Designing a nanobody against a Flavobacteriaceae toxin

The target is a toxin from Flavobacteriaceae, or possibly one domain of it: MAFYELSEQAEIDIAELYQYGIETFGLSQAQIYLIRLHEQFENLTENPEIGRDASIFSPDLLRYSYKTHAIFFKKSSNGILIVRVLGQKMDFKNKF

The starting nanobody, numbered sequentially along its chain, is: QVQLQESGGGLVQPGGSLRLSCAASGLSVSSYRASWYRQAPGKERELVATTSISGLFSQYADSVKGRFTISRDNAKNTVSLQMNSLKPEDTAVYYCNLERHTPSSYENYWGQGTQVTVSS

Folding the sequences together gives this model.
Amino acid sequence: MAFYELSEQAEIDIAELYQYGIETFGLSQAQIYLIRLHEQFENLTENPEIGRDASIFSPDLLRYSYKTHAIFFKKSSNGILIVRVLGQKMDFKNKF
Amino acid sequence: QVQLQESGGGLVQPGGSLRLSCAASGLSVSSYRASWYRQAPGKERELVATTSISGLFSQYADSVKGRFTISRDNAKNTVSLQMNSLKPEDTAVYYCNLERHTPSSYENYWGQGTQVTVSS
Repeated sequence: MAFYELSEQAEIDIAELYQYGIETFGLSQAQIYLIRLHEQFENLTENPEIGRDASIFSPDLLRYSYKTHAIFFKKSSNGILIVRVLGQKMDFKNKF
Repeated sequence: QVQLQESGGGLVQPGGSLRLSCAASGLSVSSYRASWYRQAPGKERELVATTSISGLFSQYADSVKGRFTISRDNAKNTVSLQMNSLKPEDTAVYYCNLERHTPSSYENYWGQGTQVTVSS
């Protein structure tokens, strides 16, 4: 069975976007976004080829855009590793 | 020194329940991704359940969804697997796993396993 893993930095990224979502849009909308994000991670696990090459930032890195965030991930032996979840308008140069 | 010790395995009838526990020492379970794996004789070890460091994201093998629940108790420093509606195909050795990916390192710890046998 393939599954996704989250890096420690990705866990922190998600905690931060969740807190921001609560403060900006309210708890209900923030919780819905986490559910949708989980669904994206599962889809990427089953279909990693929909990721775009992001190796300019780090070797073997892939990228997938969802709403206002960019999901950065790598293929792994068990599925995928989610490396970062960053705002799409961020400068990614120093994040890897 | 990090050690993980599973307990709670045993013999159970089909349809029964068991609760596995994994006691950790030398680390805090709250800082790690927690997983349960199983290995039946002649088969490869497979993921059964996993939960993220924050606990916001859990994943289950299709064969156990709706029957098994992973949880952790930070106060007792344990990880648990509640197994309901057990079937003979759930017979296996069950292993606790804690892991963490940091920018500079990868930590990965395994217990010794506990036998679960589902038989009439």

Every structure and every change in binding described here is a prediction, not a measurement.

Round 1 combines F57W in CDR2 with P103K in CDR3 and scores far below the starting design. The nanobody's Phe57 normally nestles among the toxin's Leu6, Ile14, Leu34, His38 and Phe41, while Pro103 rests on the toxin's Gln9. The variant has no reliable binding pose, and either substitution could be responsible.

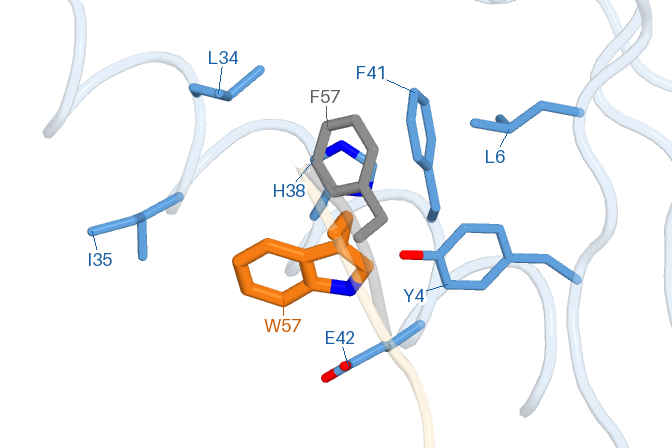
F57W near the toxin's Leu6, Leu34, His38 and Phe41, with the old side chain in gray, the new one in orange and toxin residues in blue. The close-ups each come from a single predicted structure, whose polar contacts are dashed; the text follows the consensus of the predictions, so the two can differ.

Round 2 tries F57W alone, and it too falls far below the start. Tryptophan is enough to leave the pose uncertain, probably because its double ring fits poorly in the largely hydrophobic pocket that holds phenylalanine.

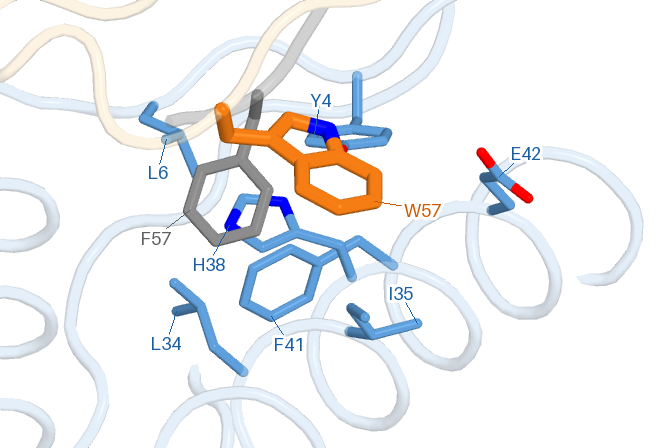
F57W with the toxin's Tyr4, Leu6, Leu34, His38 and Phe41.

Round 3, with S52L and S54V in CDR2, scores far below the start. Ser52 only grazes the toxin's Leu6 and Glu11, but Ser54 hydrogen-bonds to Glu11. No convincing pose emerges, perhaps because two greasy side chains crowd a carboxylate and deprive it of a polar partner.

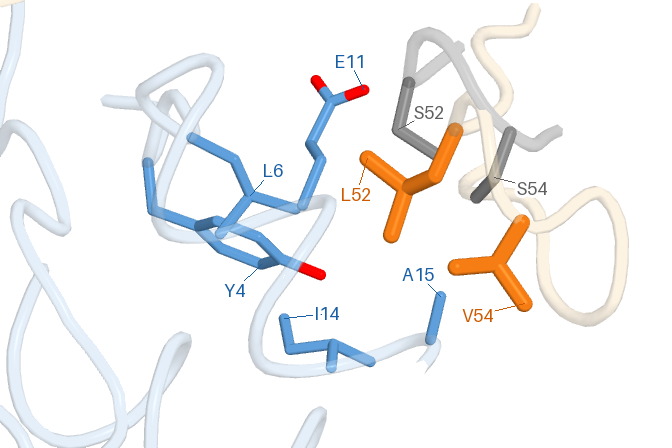
S52L and S54V near the toxin's Leu6, Glu11 and Ile14.

Round 4 makes R33Q in CDR1, which scores above the start and becomes the running best. Arg33 lies against the toxin's Phe3 and Glu5 and forms a salt bridge with the latter, whereas Gln33 simply rests on Glu5. Giving up a salt bridge would usually be a cost, so the contacts do not explain this gain.

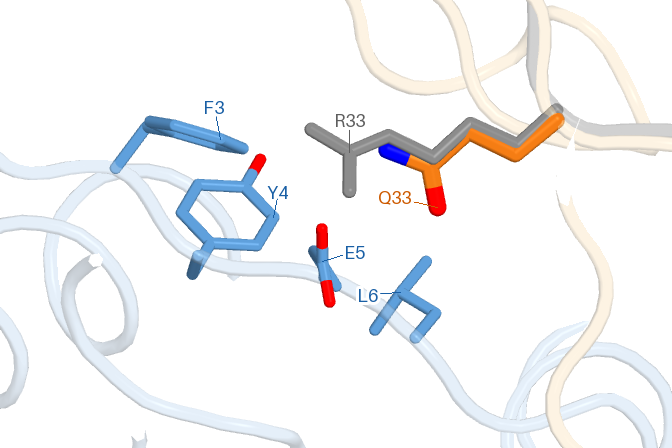
R33Q beside the toxin's Phe3 and Glu5.

Round 5 brings I53R and S58D to CDR2 and lands below the running best. Ile53 sits against the toxin's Glu11, with a backbone hydrogen bond to it. The variant docks differently: Arg53 forms salt bridges with the toxin's Glu39, Glu42 and Glu46, and Asp58 lacks the light touch Ser58 has on the toxin's His38. The acidic patch may attract the arginine, but the new salt bridges do not add up to a better design.

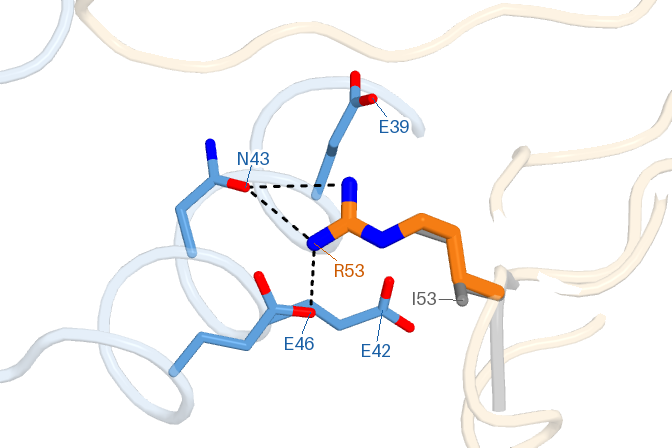
I53R with the toxin's Glu39, Glu42, Asn43 and Glu46, the old nanobody laid onto the new pose.

Round 6 pairs S54R with F57L, and the result is far below the running best. Both the serine that bonds to the toxin's Glu11 and the ring that fills the pocket are gone, and the pose cannot be placed with confidence. Arginine may be too long and leucine too small, though their effects cannot be separated.

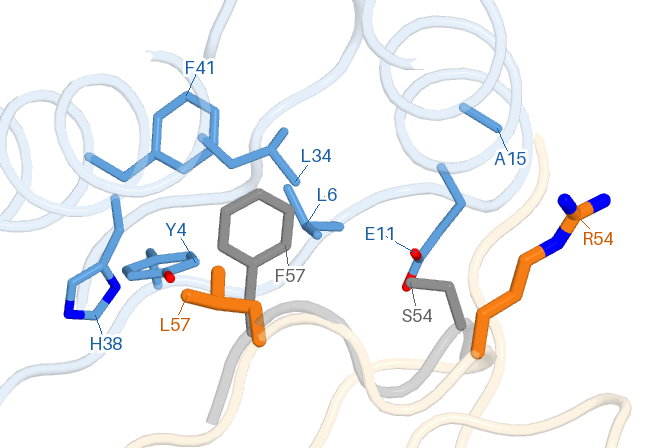
F57L and S54R near the toxin's Leu6, Glu11, His38 and Phe41, the variant laid onto the earlier design's pose.

In round 7, Q59I scores far below the running best. Gln59, in CDR2, lies against Tyr4 in a strand of the toxin and hydrogen-bonds to its backbone. An isoleucine side chain cannot make that bond, which may be why no dependable pose remains.

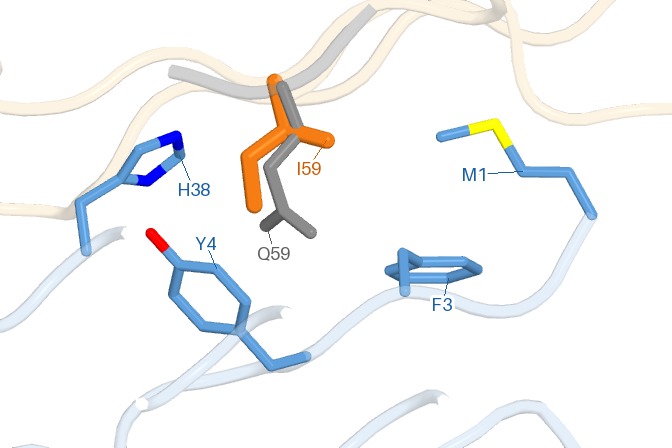
Q59I near the toxin's Phe3 and Tyr4, the variant laid onto the earlier design's pose.

Round 8 substitutes H101N in CDR3 and drops far below the running best. His101 hydrogen-bonds to the toxin's Glu5, presses against Glu5, Ser7 and Leu81, and makes a backbone-to-backbone bond with Glu8. Asn101 keeps only the backbone bond. Being polar is apparently not enough here, and the ring's reach and flat surface seem to matter.

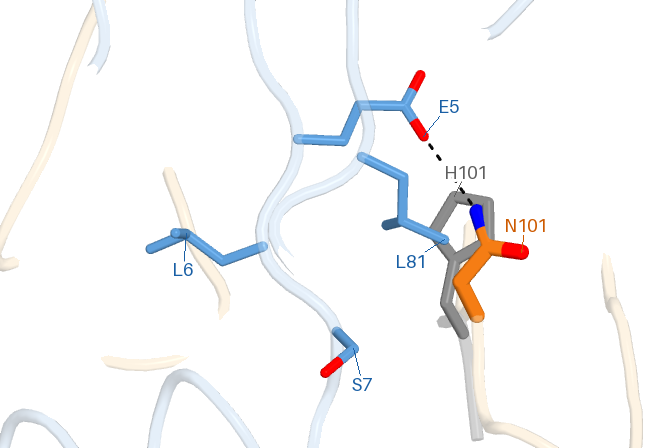
H101N with the toxin's Glu5, Ser7 and Leu81.

Round 9 tests F57Y, which scores far below the running best. Tyrosine adds just a hydroxyl to the ring in the pocket, yet the pose becomes unreliable. Taken with tryptophan, this suggests that the pocket has little tolerance for extra bulk or a polar group.

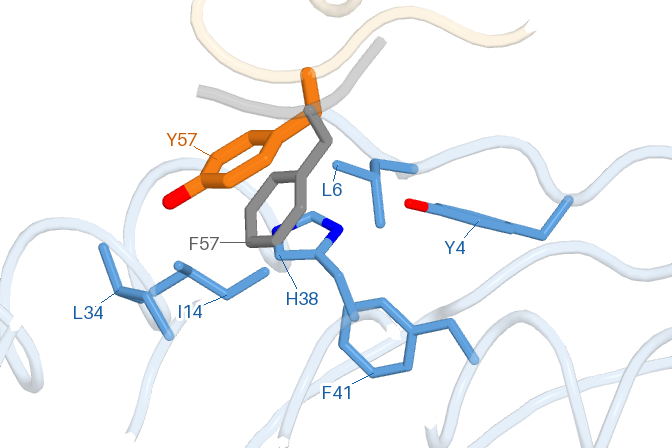
F57Y among the toxin's Leu6, Ile14, Leu34, His38 and Phe41.

Round 10 introduces E99K in CDR3, scores above the running best and takes its place. Glu99 puts a negative charge close to the toxin's Glu5, and Lys99 forms a salt bridge with that same residue. Turning repulsion into attraction is the likely source of the gain.

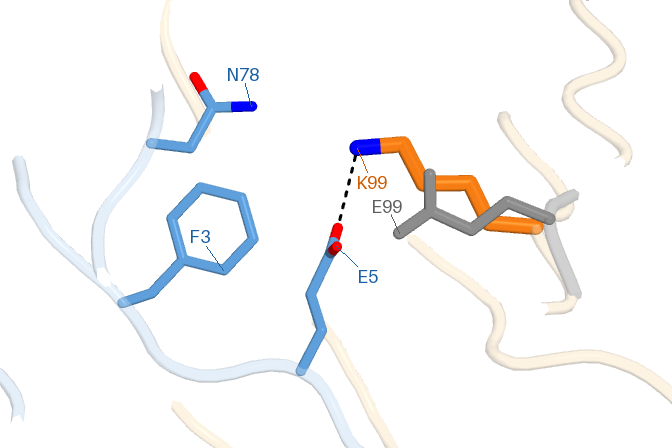
E99K near the toxin's Phe3, Glu5 and Asn78.

Round 11 makes T102S and P103D in CDR3, and the pair scores above the running best and is carried forward. Thr102 skims the toxin's Glu8 and Gln9, while Ser102 skims only Glu8, and Asp103 touches Gln9 more lightly than proline does. Meanwhile the nanobody's Arg100 settles against Glu8 in a new salt bridge. The loop may have become freer to adjust, but neither substitution can take the credit alone.

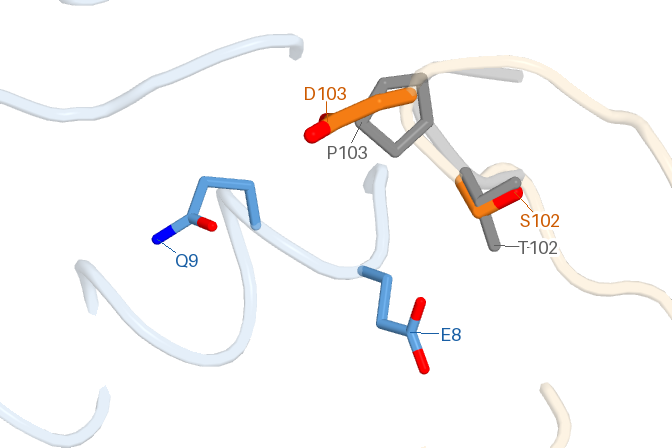
T102S and P103D beside the toxin's Glu8 and Gln9.

With Q33Y and K99Y, round 12 scores far below the running best. Gln33 and Lys99 both meet the toxin's Glu5, and with tyrosines in their place there is no trustworthy pose. The pair removes a positive charge and plausibly overcrowds the space around the glutamate.

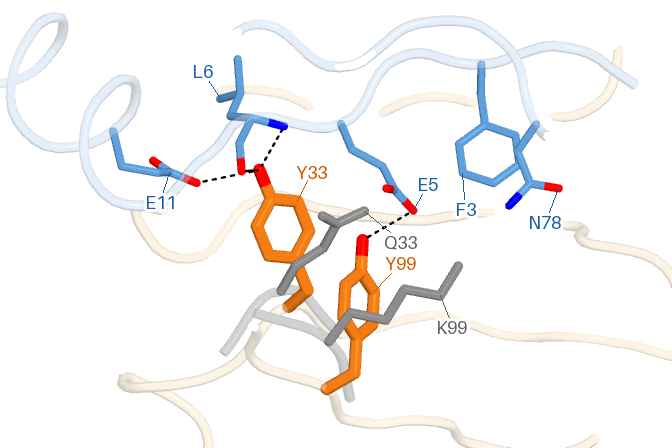
Q33Y and K99Y near the toxin's Phe3, Glu5 and Leu6.

Round 13 combines S58K with R100Y and comes in below the running best. Lys58 brushes the toxin's His38 much as serine does. Tyr100 still lies against the toxin's Glu8, but offers a hydrogen bond in place of arginine's salt bridge. That is the clearer change, although the lysine may also contribute.

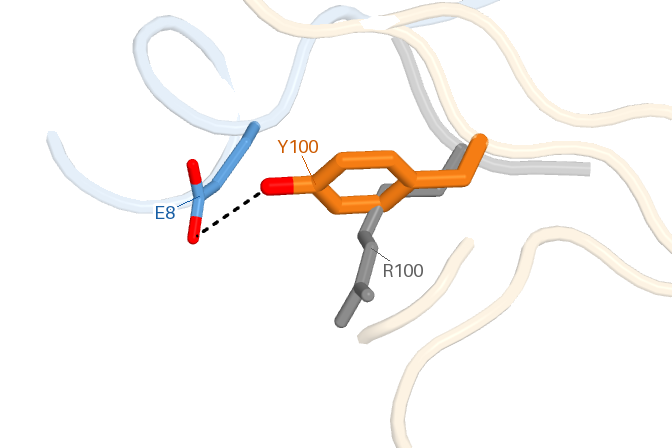
R100Y beside the toxin's Glu8.

Round 14, with R100H and S102V, scores below the running best. His100 likewise trades the salt bridge to the toxin's Glu8 for a hydrogen bond. Val102 leans more fully on Glu8, and Phe57 picks up the toxin's Leu34. The added packing does not seem to compensate for a less charged, greasier setting around Glu8.

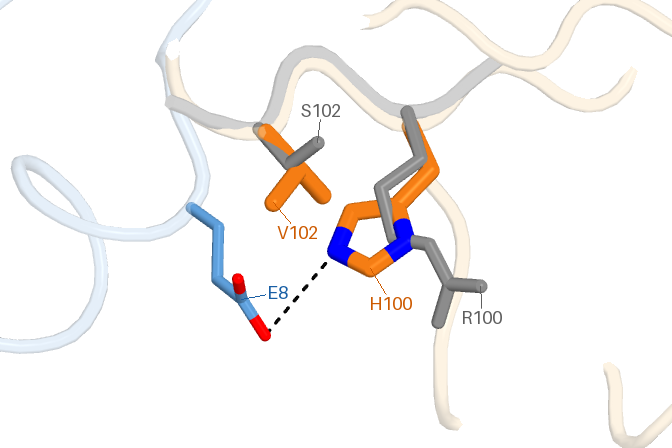
R100H and S102V with the toxin's Glu8.

Round 15 tries S104D in CDR3, which scores about level with the running best and is not kept. Neither serine nor aspartate makes lasting contact with the toxin from here. Ser102 gains a hydrogen bond to the toxin's Glu8, with no evident benefit.

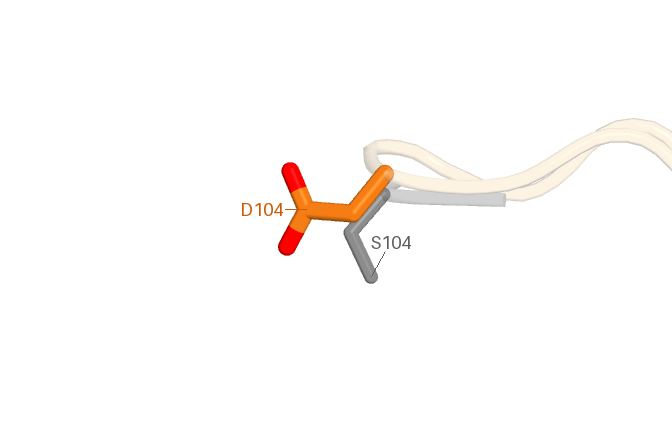
S104D, with no toxin residue close enough to be drawn.

In round 16, S102Y on its own scores below the running best. Tyrosine lies against the toxin's Glu8, which serine only skims. As with the valine variant, more contact comes with a poorer result, suggesting that a small side chain suits this spot.

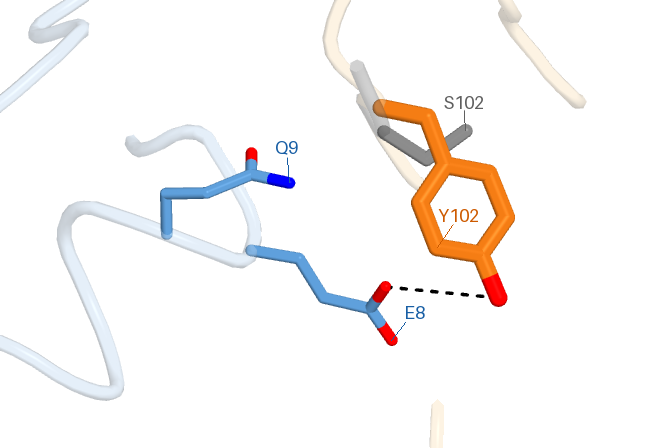
S102Y near the toxin's Glu8 and Gln9.

Round 17 joins T50V in CDR2 with K99H and falls below the running best. Val50 grazes the toxin's Phe3 just as threonine does, while His99 replaces the salt bridge to the toxin's Glu5 with a hydrogen bond and packing. Gln33 shifts from Glu5 to the backbone of the toxin's Leu6, and Ser54 loses its bond to Glu11. Leu56 and Phe57 gain the toxin's Tyr18 and Leu34 respectively, but the lost polar contacts probably weigh more.

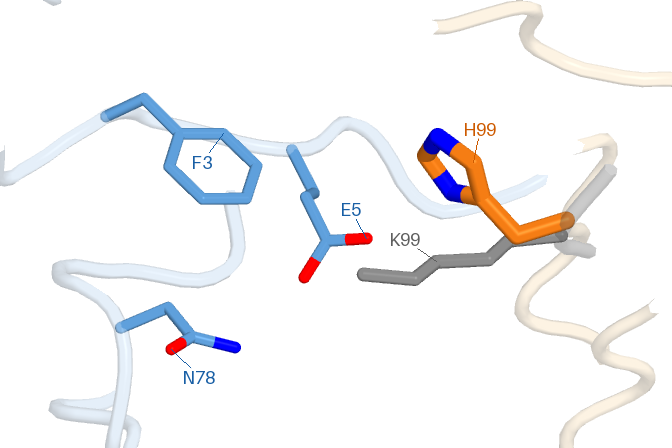
K99H near the toxin's Phe3, Glu5 and Asn78.

Round 18 makes S54G and F57M, scoring below the running best. Gly54 has no hydroxyl to offer the toxin's Glu11. Met57 keeps the ring's pocket contacts and also reaches the toxin's Leu37, while Leu56 gains the toxin's Tyr18 and Gln33 slips off Glu5. Flexible methionine appears able to fit the pocket, but its effect cannot be separated from the lost hydrogen bond.

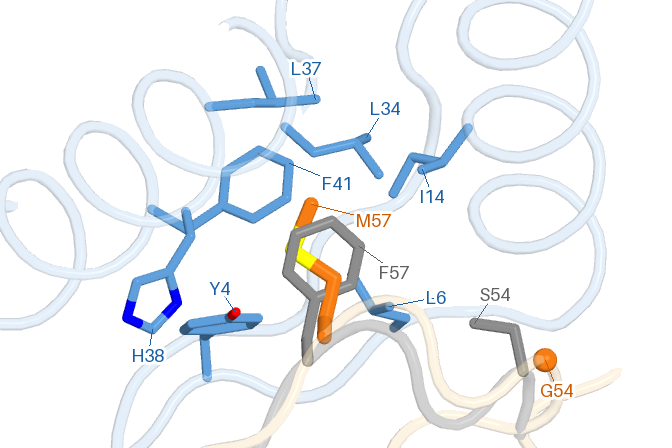
F57M and S54G with the toxin's Leu6, Ile14, Leu37, His38 and Phe41.

Round 19 pairs I53Q with S58Q, scores above the running best and replaces it. Gln53 keeps isoleucine's packing and backbone bond with the toxin's Glu11, and Gln58 only brushes the toxin's His38. Phe57 exchanges the toxin's Tyr4 for Leu34, and Arg100 loses its contact with Glu8, salt bridge included. Glutamine may suit the charged surroundings of position 53 better than isoleucine, but the contacts give no clear reason for the gain.

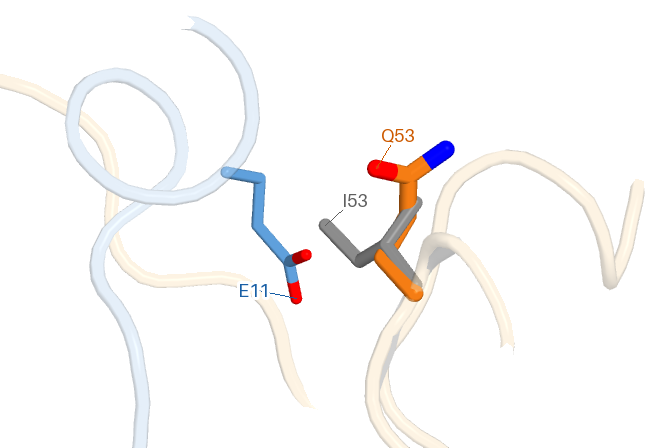
I53Q beside the toxin's Glu11.

This design is the overall best. It carries R33Q, I53Q, S58Q, E99K, T102S and P103D, has a confidently predicted interface, and scores far above the start.

Its sequence is: QVQLQESGGGLVQPGGSLRLSCAASGLSVSSYQASWYRQAPGKERELVATTSQSGLFQQYADSVKGRFTISRDNAKNTVSLQMNSLKPEDTAVYYCNLKRHSDSSYENYWGQGTQVTVSS

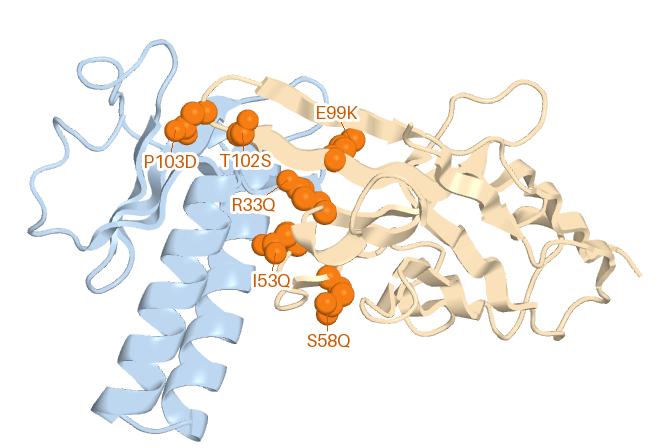
The final complex, with the toxin in pale blue, the nanobody in pale orange and the side chains that differ from the start as orange spheres.

For this toxin, the predictions favor a hydrophobic anchor with well-matched polar contacts around it. The anchor is the nanobody's Phe57, in the pocket lined by the toxin's Leu6, Ile14, Leu34, His38 and Phe41. The nanobody's Leu56 adds packing on the toxin's Tyr18 and Leu34, and its framework Leu47 covers the toxin's Phe3.

The toxin's Glu5 is best met by a positive lysine at nanobody position 99, a histidine ring at 101, and glutamine rather than arginine at 33. Gln59 supplies a hydrogen bond to the backbone of the toxin's Tyr4. The toxin's Glu11 appears to want a small hydrogen-bond donor such as Ser54, along with the backbone at 53. Near the toxin's Glu8, the predictions lean toward a small residue at 102 and arginine at 100, although the best design does without that salt bridge.

They argue against larger or more polar rings at 57, a negative charge at 99, a hydrophobic replacement for Gln59, asparagine at 101 and bulk at 102. Paired substitutions that put bulky or greasy side chains around the toxin's Glu5 or Glu11 also fare badly. Extra contacts alone are a poor guide, since several variants gain them and still score below the running best.